# Fitting a nanobody to 3-oxoacyl-[acyl-carrier-protein] reductase

The starting design is a 122-residue nanobody that rests its CDR2 and nearby framework against a helix of a Bacillota 3-oxoacyl-[acyl-carrier-protein] reductase, while CDR3 reaches neighbouring loops. All structures and outcomes here are computed, not measured.

Target: MMLNNKVVFITGAAQGIGRQIALTMAREGASVIVGDISEQAGDETVSMIKKAHGDALFMALNITNSDSLQTAVDKALAVYGQIDVLVPNASVNARHSFMEISPEEWSRVITINLTGTFYTIRAVLPHMLSQGKGKIIVISSGSAETGSGGGAHYAATKAGQNAMVRNLARDYGPQGITTNAIAPRVIQTEMLDALYPVGAARDNLIQKIPVRRVGQPEDIAELAAFLASDKADYINGQIILVDGGRTYAS

Starting binder: QVQLVESGGGLVQAGGSLRLSCAASGRTFNFSTEGWFRQAPGKERDIVAAIIGLDGRFYYADSVKGRFTISRDNAKNTVYLQMNSLKPEDTAVYYCNAYDPEPGPRGKYKSWGQGTQVTVSS

Backbone model:
Amino acid sequence: MMLNNKVVFITGAAQGIGRQIALTMAREGASVIVGDISEQAGDETVSMIKKAHGDALFMALNITNSDSLQTAVDKALAVYGQIDVLVPNASVNARHSFMEISPEEWSRVITINLTGTFYTIRAVLPHMLSQGKGKIIVISSGSAETGSGGGAHYAATKAGQNAMVRNLARDYGPQGITTNAIAPRVIQTEMLDALYPVGAARDNLIQKIPVRRVGQPEDIAELAAFLASDKADYINGQIILVDGGRTYAS
Amino acid sequence: QVQLVESGGGLVQAGGSLRLSCAASGRTFNFSTEGWFRQAPGKERDIVAAIIGLDGRFYYADSVKGRFTISRDNAKNTVYLQMNSLKPEDTAVYYCNAYDPEPGPRGKYKSWGQGTQVTVSS
Repeated sequence: MMLNNKVVFITGAAQGIGRQIALTMAREGASVIVGDISEQAGDETVSMIKKAHGDALFMALNITNSDSLQTAVDKALAVYGQIDVLVPNASVNARHSFMEISPEEWSRVITINLTGTFYTIRAVLPHMLSQGKGKIIVISSGSAETGSGGGAHYAATKAGQNAMVRNLARDYGPQGITTNAIAPRVIQTEMLDALYPVGAARDNLIQKIPVRRVGQPEDIAELAAFLASDKADYINGQIILVDGGRTYAS
Repeated sequence: QVQLVESGGGLVQAGGSLRLSCAASGRTFNFSTEGWFRQAPGKERDIVAAIIGLDGRFYYADSVKGRFTISRDNAKNTVYLQMNSLKPEDTAVYYCNAYDPEPGPRGKYKSWGQGTQVTVSS
């Protein structure tokens, strides 16, 4: 299996893309820390992995709280001895026009998506440096490229994550750390169903996508699993758009 | 590989104390995570306490905080678990584990010993 003997720490793993990354990496032989604020949904992700004979552990955590993250990281290290891969995926979105974004909503999105990513990496990176190896895979968004799919605050945080990825790749590459981002666009979600219900709206969307389908969380998870593997050791500092060709080839 | 031998278990009354020992052979406890786990009948093995890696941070499960103390004697290559104010809920087989940073892959290659039974009667 591609991730045998790897310990993977995923935030926002209780649902959506994060859940599918957890399921896919566990299938590939990883021990998965399912980090989320939602215990109920996080326990469901762990149950799905264990039913498939994988290994997983739920960690209640809030990425806006550095002490919460440190406690979760300490427990992960107590149980597994190391953390090989970090997947910062927890984030929030709000689709408001620029003038509809309140200062409070702006601050909340910045705090969760950008500051929370910083706190998440800050909690794990020292342990990866002491190991002399590690892989960081940030779940960004095509919104950083296009400005669409969310409000300006969301797009700004995702562009900021991309900048952080390049900075870390440069500064910590010599110490055995690779840092990359996956930038999803047009992935099946409840939000996508609301915006493009089955019918003409969905058909028109699909016609804009060169591969002629909406992406699935599995499309993201398979790339994340590859990037987590030793086969991806020369991939560093990359922002990989996963969009069926929608952004630059349509 | 690290060879680990647990000892110090036994039968004790509620409110009593026990000290568990975990002797390691063939290596030192440096820059690695060492810990104690326990497994009650019909339950999964669960973390109790650990000494975390290079900086020596301590981790304790909520159920044992303030009652149990983990320590290490590097000269004897031994990790201890001092268990005070024992409760019937602490009844389990206790296992020590250590991450071996030199040979083999990391993580899941932590070795387990046979364990030592702790029984706390009410």

Numbering is sequential along each chain, with no antibody scheme. The binder's Phe37, Ile47, Ala50 and Ile52 cover a hydrophobic patch formed by target Leu77, Ala78 and Val79. Binder Arg57 makes a salt bridge with target Asp74, and binder Tyr59 lies along target Asp74, Lys75 and Ala78.

Each candidate is compared with its parent, the best design so far. All swaps are in the binder.

## I52E+R57S

Problem: If I52E+R57S were the only difference from the parent, would binding remain the same?

Solution: No, it is predicted to fall sharply, and no reliable pose emerges. Serine cannot reproduce the salt bridge to target Asp74, while glutamate puts charge where isoleucine covered target Leu77 and Ala78. Either could be responsible.

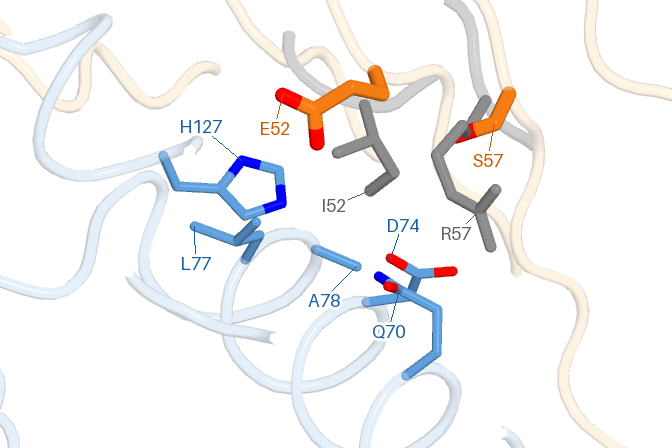
I52E+R57S overlaid on the parent's pose, with old side chains gray, new ones orange, and target residues, including Asp74, Leu77 and Ala78, blue. Throughout, dashed lines are the polar contacts of just the one model drawn; the text goes by what most predictions agree on, which may be fewer bonds.

## Y59Q+R106K+Y109T

Problem: Is there any binding benefit from Y59Q+R106K+Y109T?

Solution: None. It is a large predicted liability, leaving the binder's placement uncertain. Removing the aromatic rings that rest on the target's helix (binder Tyr59) and on target Asn5 (binder Tyr109) may cost too much packing.

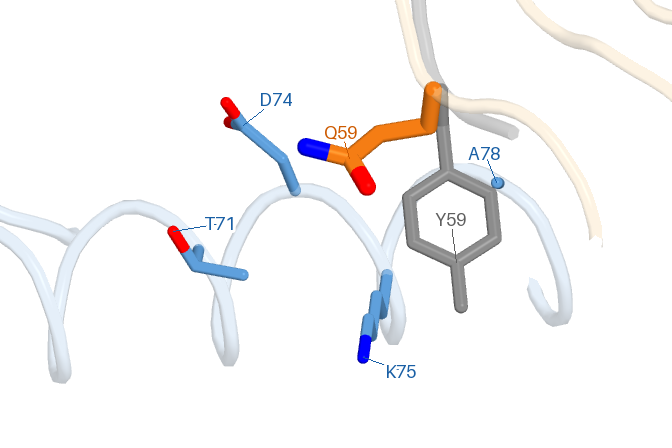
Y59Q beside target Asp74, Lys75 and Ala78.

## T33D+R106K

Problem: Is T33D+R106K a gain-of-affinity pair?

Solution: No, modelled affinity drops steeply, with no dependable pose. Both original residues only graze the target, so lost contacts explain little. Aspartate may be poorly tolerated beside the target's nonpolar Leu77 and Ala78.

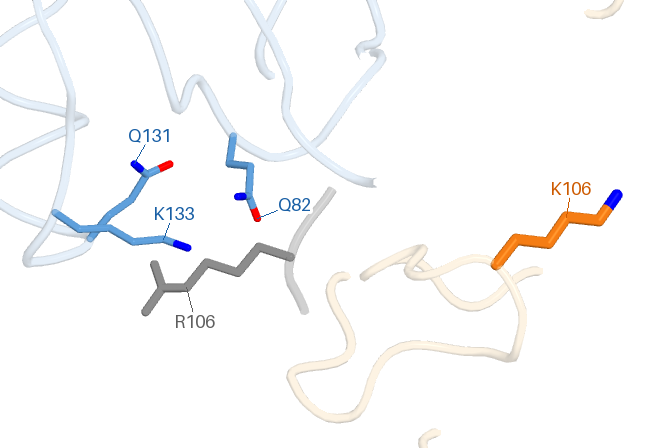
R106K overlaid on the parent's pose, near target Gln82, Gln131 and Lys133.

## T33S+G107R

Problem: With only T33S+G107R changed, would binding stay the same?

Solution: Yes, roughly, according to the prediction. Binder Ser33 hydrogen-bonds to the backbone of target Leu77, binder Arg107 brushes target Gln82, and binder Ile47 reaches target Lys75. These additions bring no evident advantage, so the parent stays.

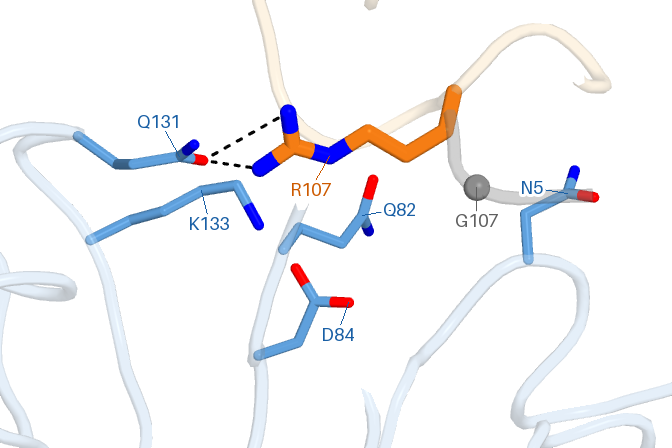
G107R near target Gln82, with the parent overlaid on the new pose.

## Y99N+G107D+K108T

Problem: Does Y99N+G107D+K108T offer any binding benefit?

Solution: None, it is a predicted liability. Binder Tyr99 lies against target Gly81 and Gln82 and hydrogen-bonds to the latter, whereas asparagine engages only Gly81. The other positions make no lasting contact before or after, so losing the ring is a plausible cause.

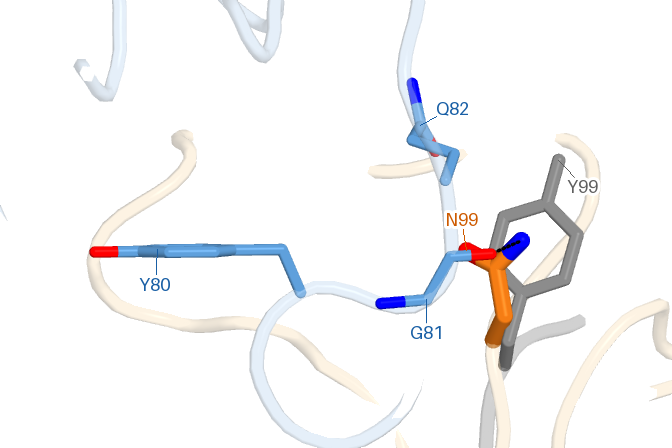
Y99N beside target Tyr80, Gly81 and Gln82.

## Y99H+P101K

Problem: Is Y99H+P101K a gain-of-affinity change?

Solution: Yes, predicted affinity improves, and this candidate becomes the parent. Binder His99 preserves the packing on target Gly81 and Gln82, and the hydrogen bond, with a smaller polar ring. Binder position 101 stays off the target, so the contacts do not explain the gain.

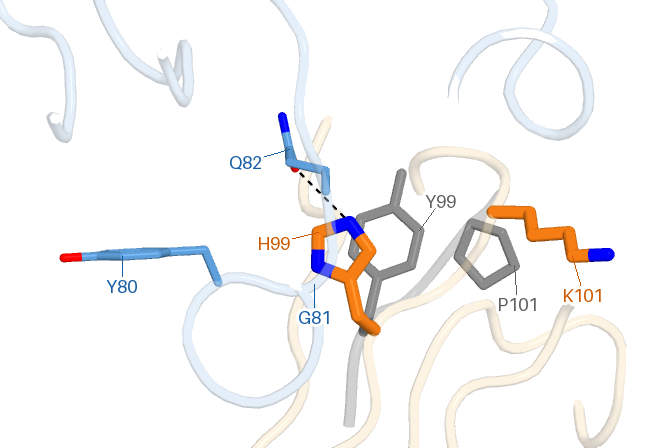
Y99H+P101K with target Tyr80, Gly81 and Gln82.

## I52G+L54I+H99V

Problem: If I52G+L54I+H99V were the only difference, would binding hold steady?

Solution: No, it is expected to decrease greatly, and no trustworthy pose is found. Glycine removes the side chain covering target Leu77, isoleucine reshapes the one against target Pro126, and valine lacks histidine's ring and hydrogen bonding. Their effects cannot be separated.

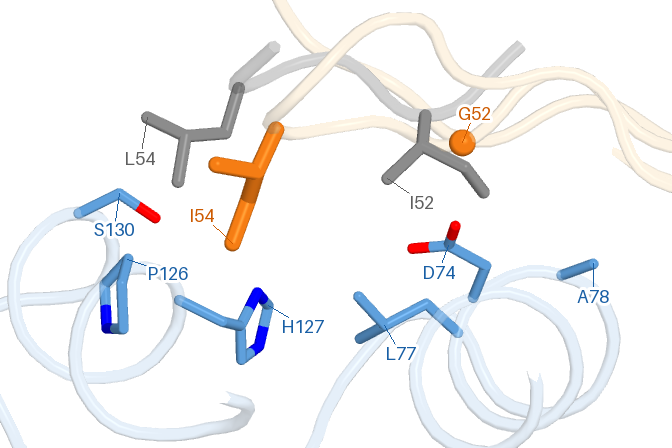
I52G+L54I near target Leu77, Pro126 and His127.

## T33I+G104R+Y109V

Problem: Is any binding benefit gained from T33I+G104R+Y109V?

Solution: No benefit or harm to speak of is predicted, and the parent stays. Binder Ile33 covers target Leu77 and Gly81 as threonine did, while binder Arg104 finds no steady partner. Hydrogen bonds to target Lys133 and Gln82 disappear. They may be dispensable, or offset by binder Ile47 meeting target Lys75.

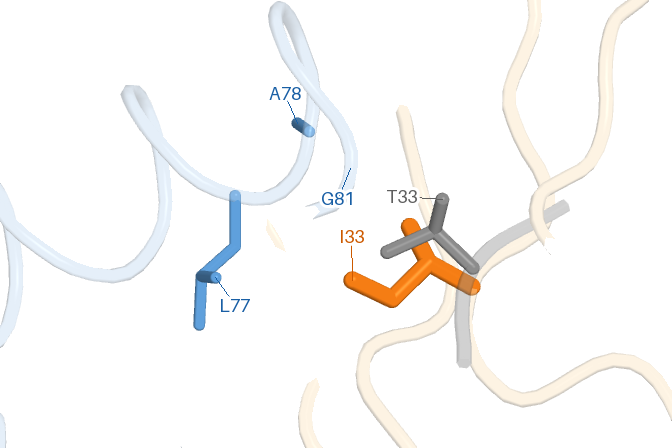
T33I beside target Leu77, Ala78 and Gly81.

## S32Y+D55V+K108R

Problem: Is S32Y+D55V+K108R a gain-of-affinity combination?

Solution: Yes, computed affinity improves, and these swaps are carried forward. The pose shifts, and previously uninvolved positions join the interface. Binder Val55 supplies nonpolar surface against the rings of target Pro126 and His127. Binder Arg108, long and rich in donors, hydrogen-bonds to target Gly81 and Gln131, while its backbone bonds to target Tyr80 and Gln82.

Together these gains may outweigh the losses: binder position 32 gives up its bond to target Gly81, and binder His99 leaves target Gln82.

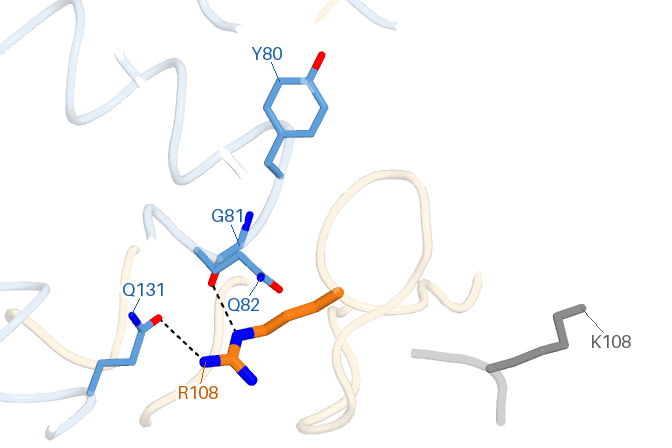
K108R with target Tyr80, Gly81, Gln82 and Gln131, the parent overlaid on the new pose.

## Y59S+G107A

Problem: Would binding be unchanged with only Y59S+G107A?

Solution: No, a large decrease is predicted. Binder Ser59 hydrogen-bonds to target Asp74 but lacks tyrosine's reach to target Lys75 and Ala78. The pose moves, binder Ile47 and Ala50 lose hydrophobic contacts, and binder position 107 loses its faint ones. A new hydrogen bond apparently cannot replace broad packing.

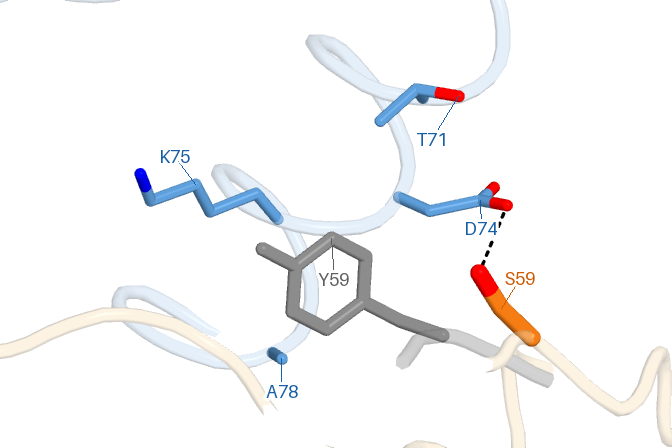
Y59S beside target Asp74, Lys75 and Ala78.

## R57K+Y59D

Problem: Is there any binding benefit from R57K+Y59D?

Solution: None. It is a severe modelled liability, with no credible pose. Lysine keeps the charge but lacks arginine's flat, forked tip for pairing with target Asp74. The new aspartate removes a ring and may also repel that same acid.

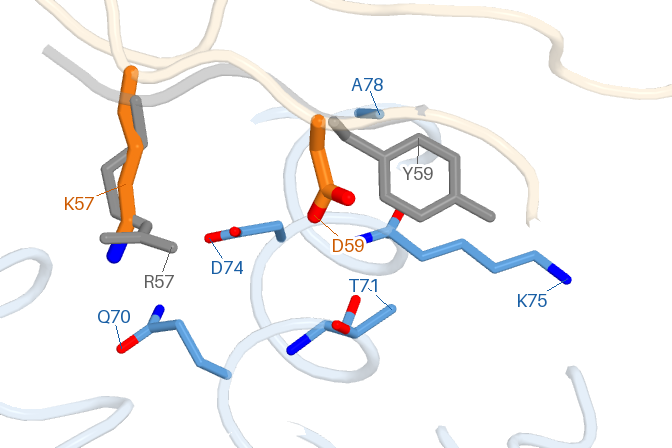
R57K+Y59D overlaid on the parent's pose, near target Gln70, Asp74 and Lys75.

## Y59Q+R106H

Problem: Is Y59Q+R106H a gain-of-affinity pair?

Solution: No, it greatly reduces predicted affinity. Binder Gln59 touches only target Asp74, and binder Ile47 loses target Lys75 and Val79. Binder His106 keeps arginine's contact with target Asp55 and adds a hydrogen bond, so poorer coverage of the helix seems the likelier cause.

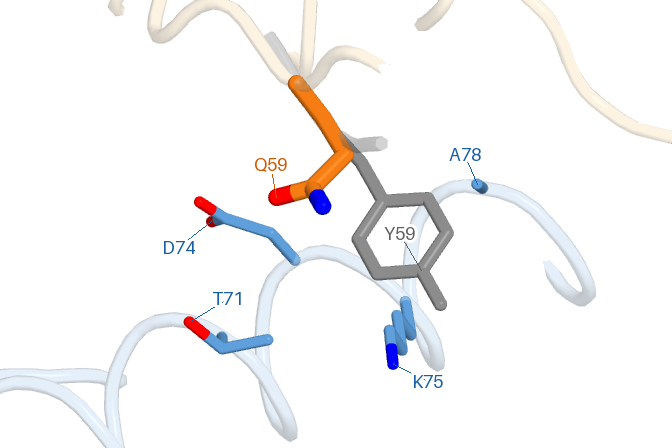
Y59Q with target Thr71, Asp74, Lys75 and Ala78.

## R57L+G104T

Problem: If only R57L+G104T differed from the parent, would binding remain the same?

Solution: No, it is computed to weaken drastically, leaving the pose unresolved. Leucine cannot form arginine's salt bridge with target Asp74. That probably matters more than replacing binder Gly104, which merely skims target Asn5, although glycine's flexibility could count too.

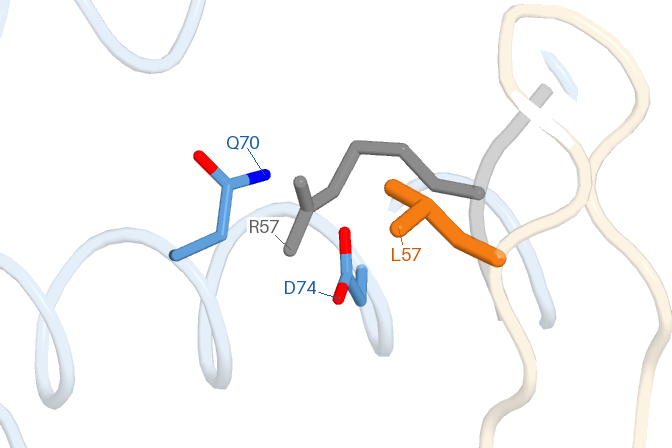
R57L beside target Gln70 and Asp74.

## L54H+P103I+R106Q

Problem: Does L54H+P103I+R106Q bring any binding benefit?

Solution: Yes, a predicted benefit, and the swaps are kept. Binder Leu54 offered a backbone hydrogen bond to target Ser130. Histidine instead rests against target His127 and Ser130 and hydrogen-bonds to His127, suggesting that a polar ring suits this spot.

The backbone of binder Gln106 bonds to target Asn5, while binder Ile103 makes no lasting contact. Binder Tyr32 and His99 gain bonds to the target's backbone as some earlier ones lapse, so no single swap earns the credit.

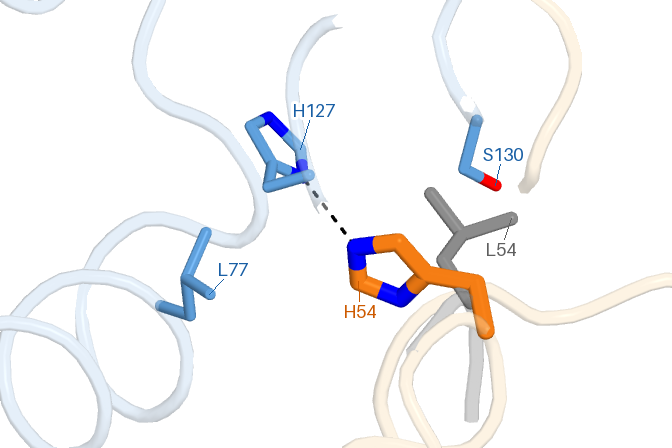
L54H near target Leu77, His127 and Ser130.

## The resulting design

The best design overall carries S32Y+L54H+D55V+Y99H+P101K+P103I+R106Q+K108R. It is predicted to bind far better than the start, with a confidently modelled interface.

Final binder: QVQLVESGGGLVQAGGSLRLSCAASGRTFNFYTEGWFRQAPGKERDIVAAIIGHVGRFYYADSVKGRFTISRDNAKNTVYLQMNSLKPEDTAVYYCNAHDKEIGPQGRYKSWGQGTQVTVSS

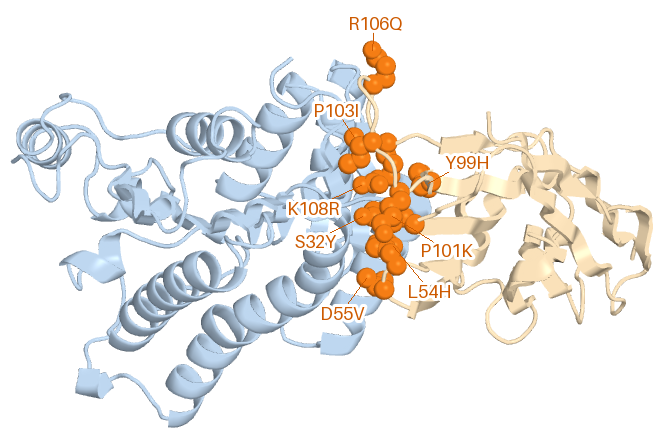
The final complex, with the target pale blue, the binder pale orange, and side chains that differ from the start as orange spheres.

## What this target wants

The predictions favor a binder that covers the target helix from Gln70 to Tyr80. That means keeping binder Arg57 for the salt bridge, Tyr59 for broad aromatic packing, and Ile47, Ala50 and Ile52 for the hydrophobic patch.

Around this core, they favor a polar ring at binder position 54, a small hydrophobe at 55 and tyrosine at 32, facing the target's Pro126 to Gln131. They also favor binder His99 against target Tyr80 and Gly81, and binder Arg108 bonding to target Gln82 and Gln131.

Avoid replacing binder Ile52, Arg57 or Tyr59, since every candidate that does so is predicted to fare far worse. Aspartate at binder position 33 and ringless side chains at 99 also look unfavorable. Because the swaps always come in groups, each of these preferences remains an inference.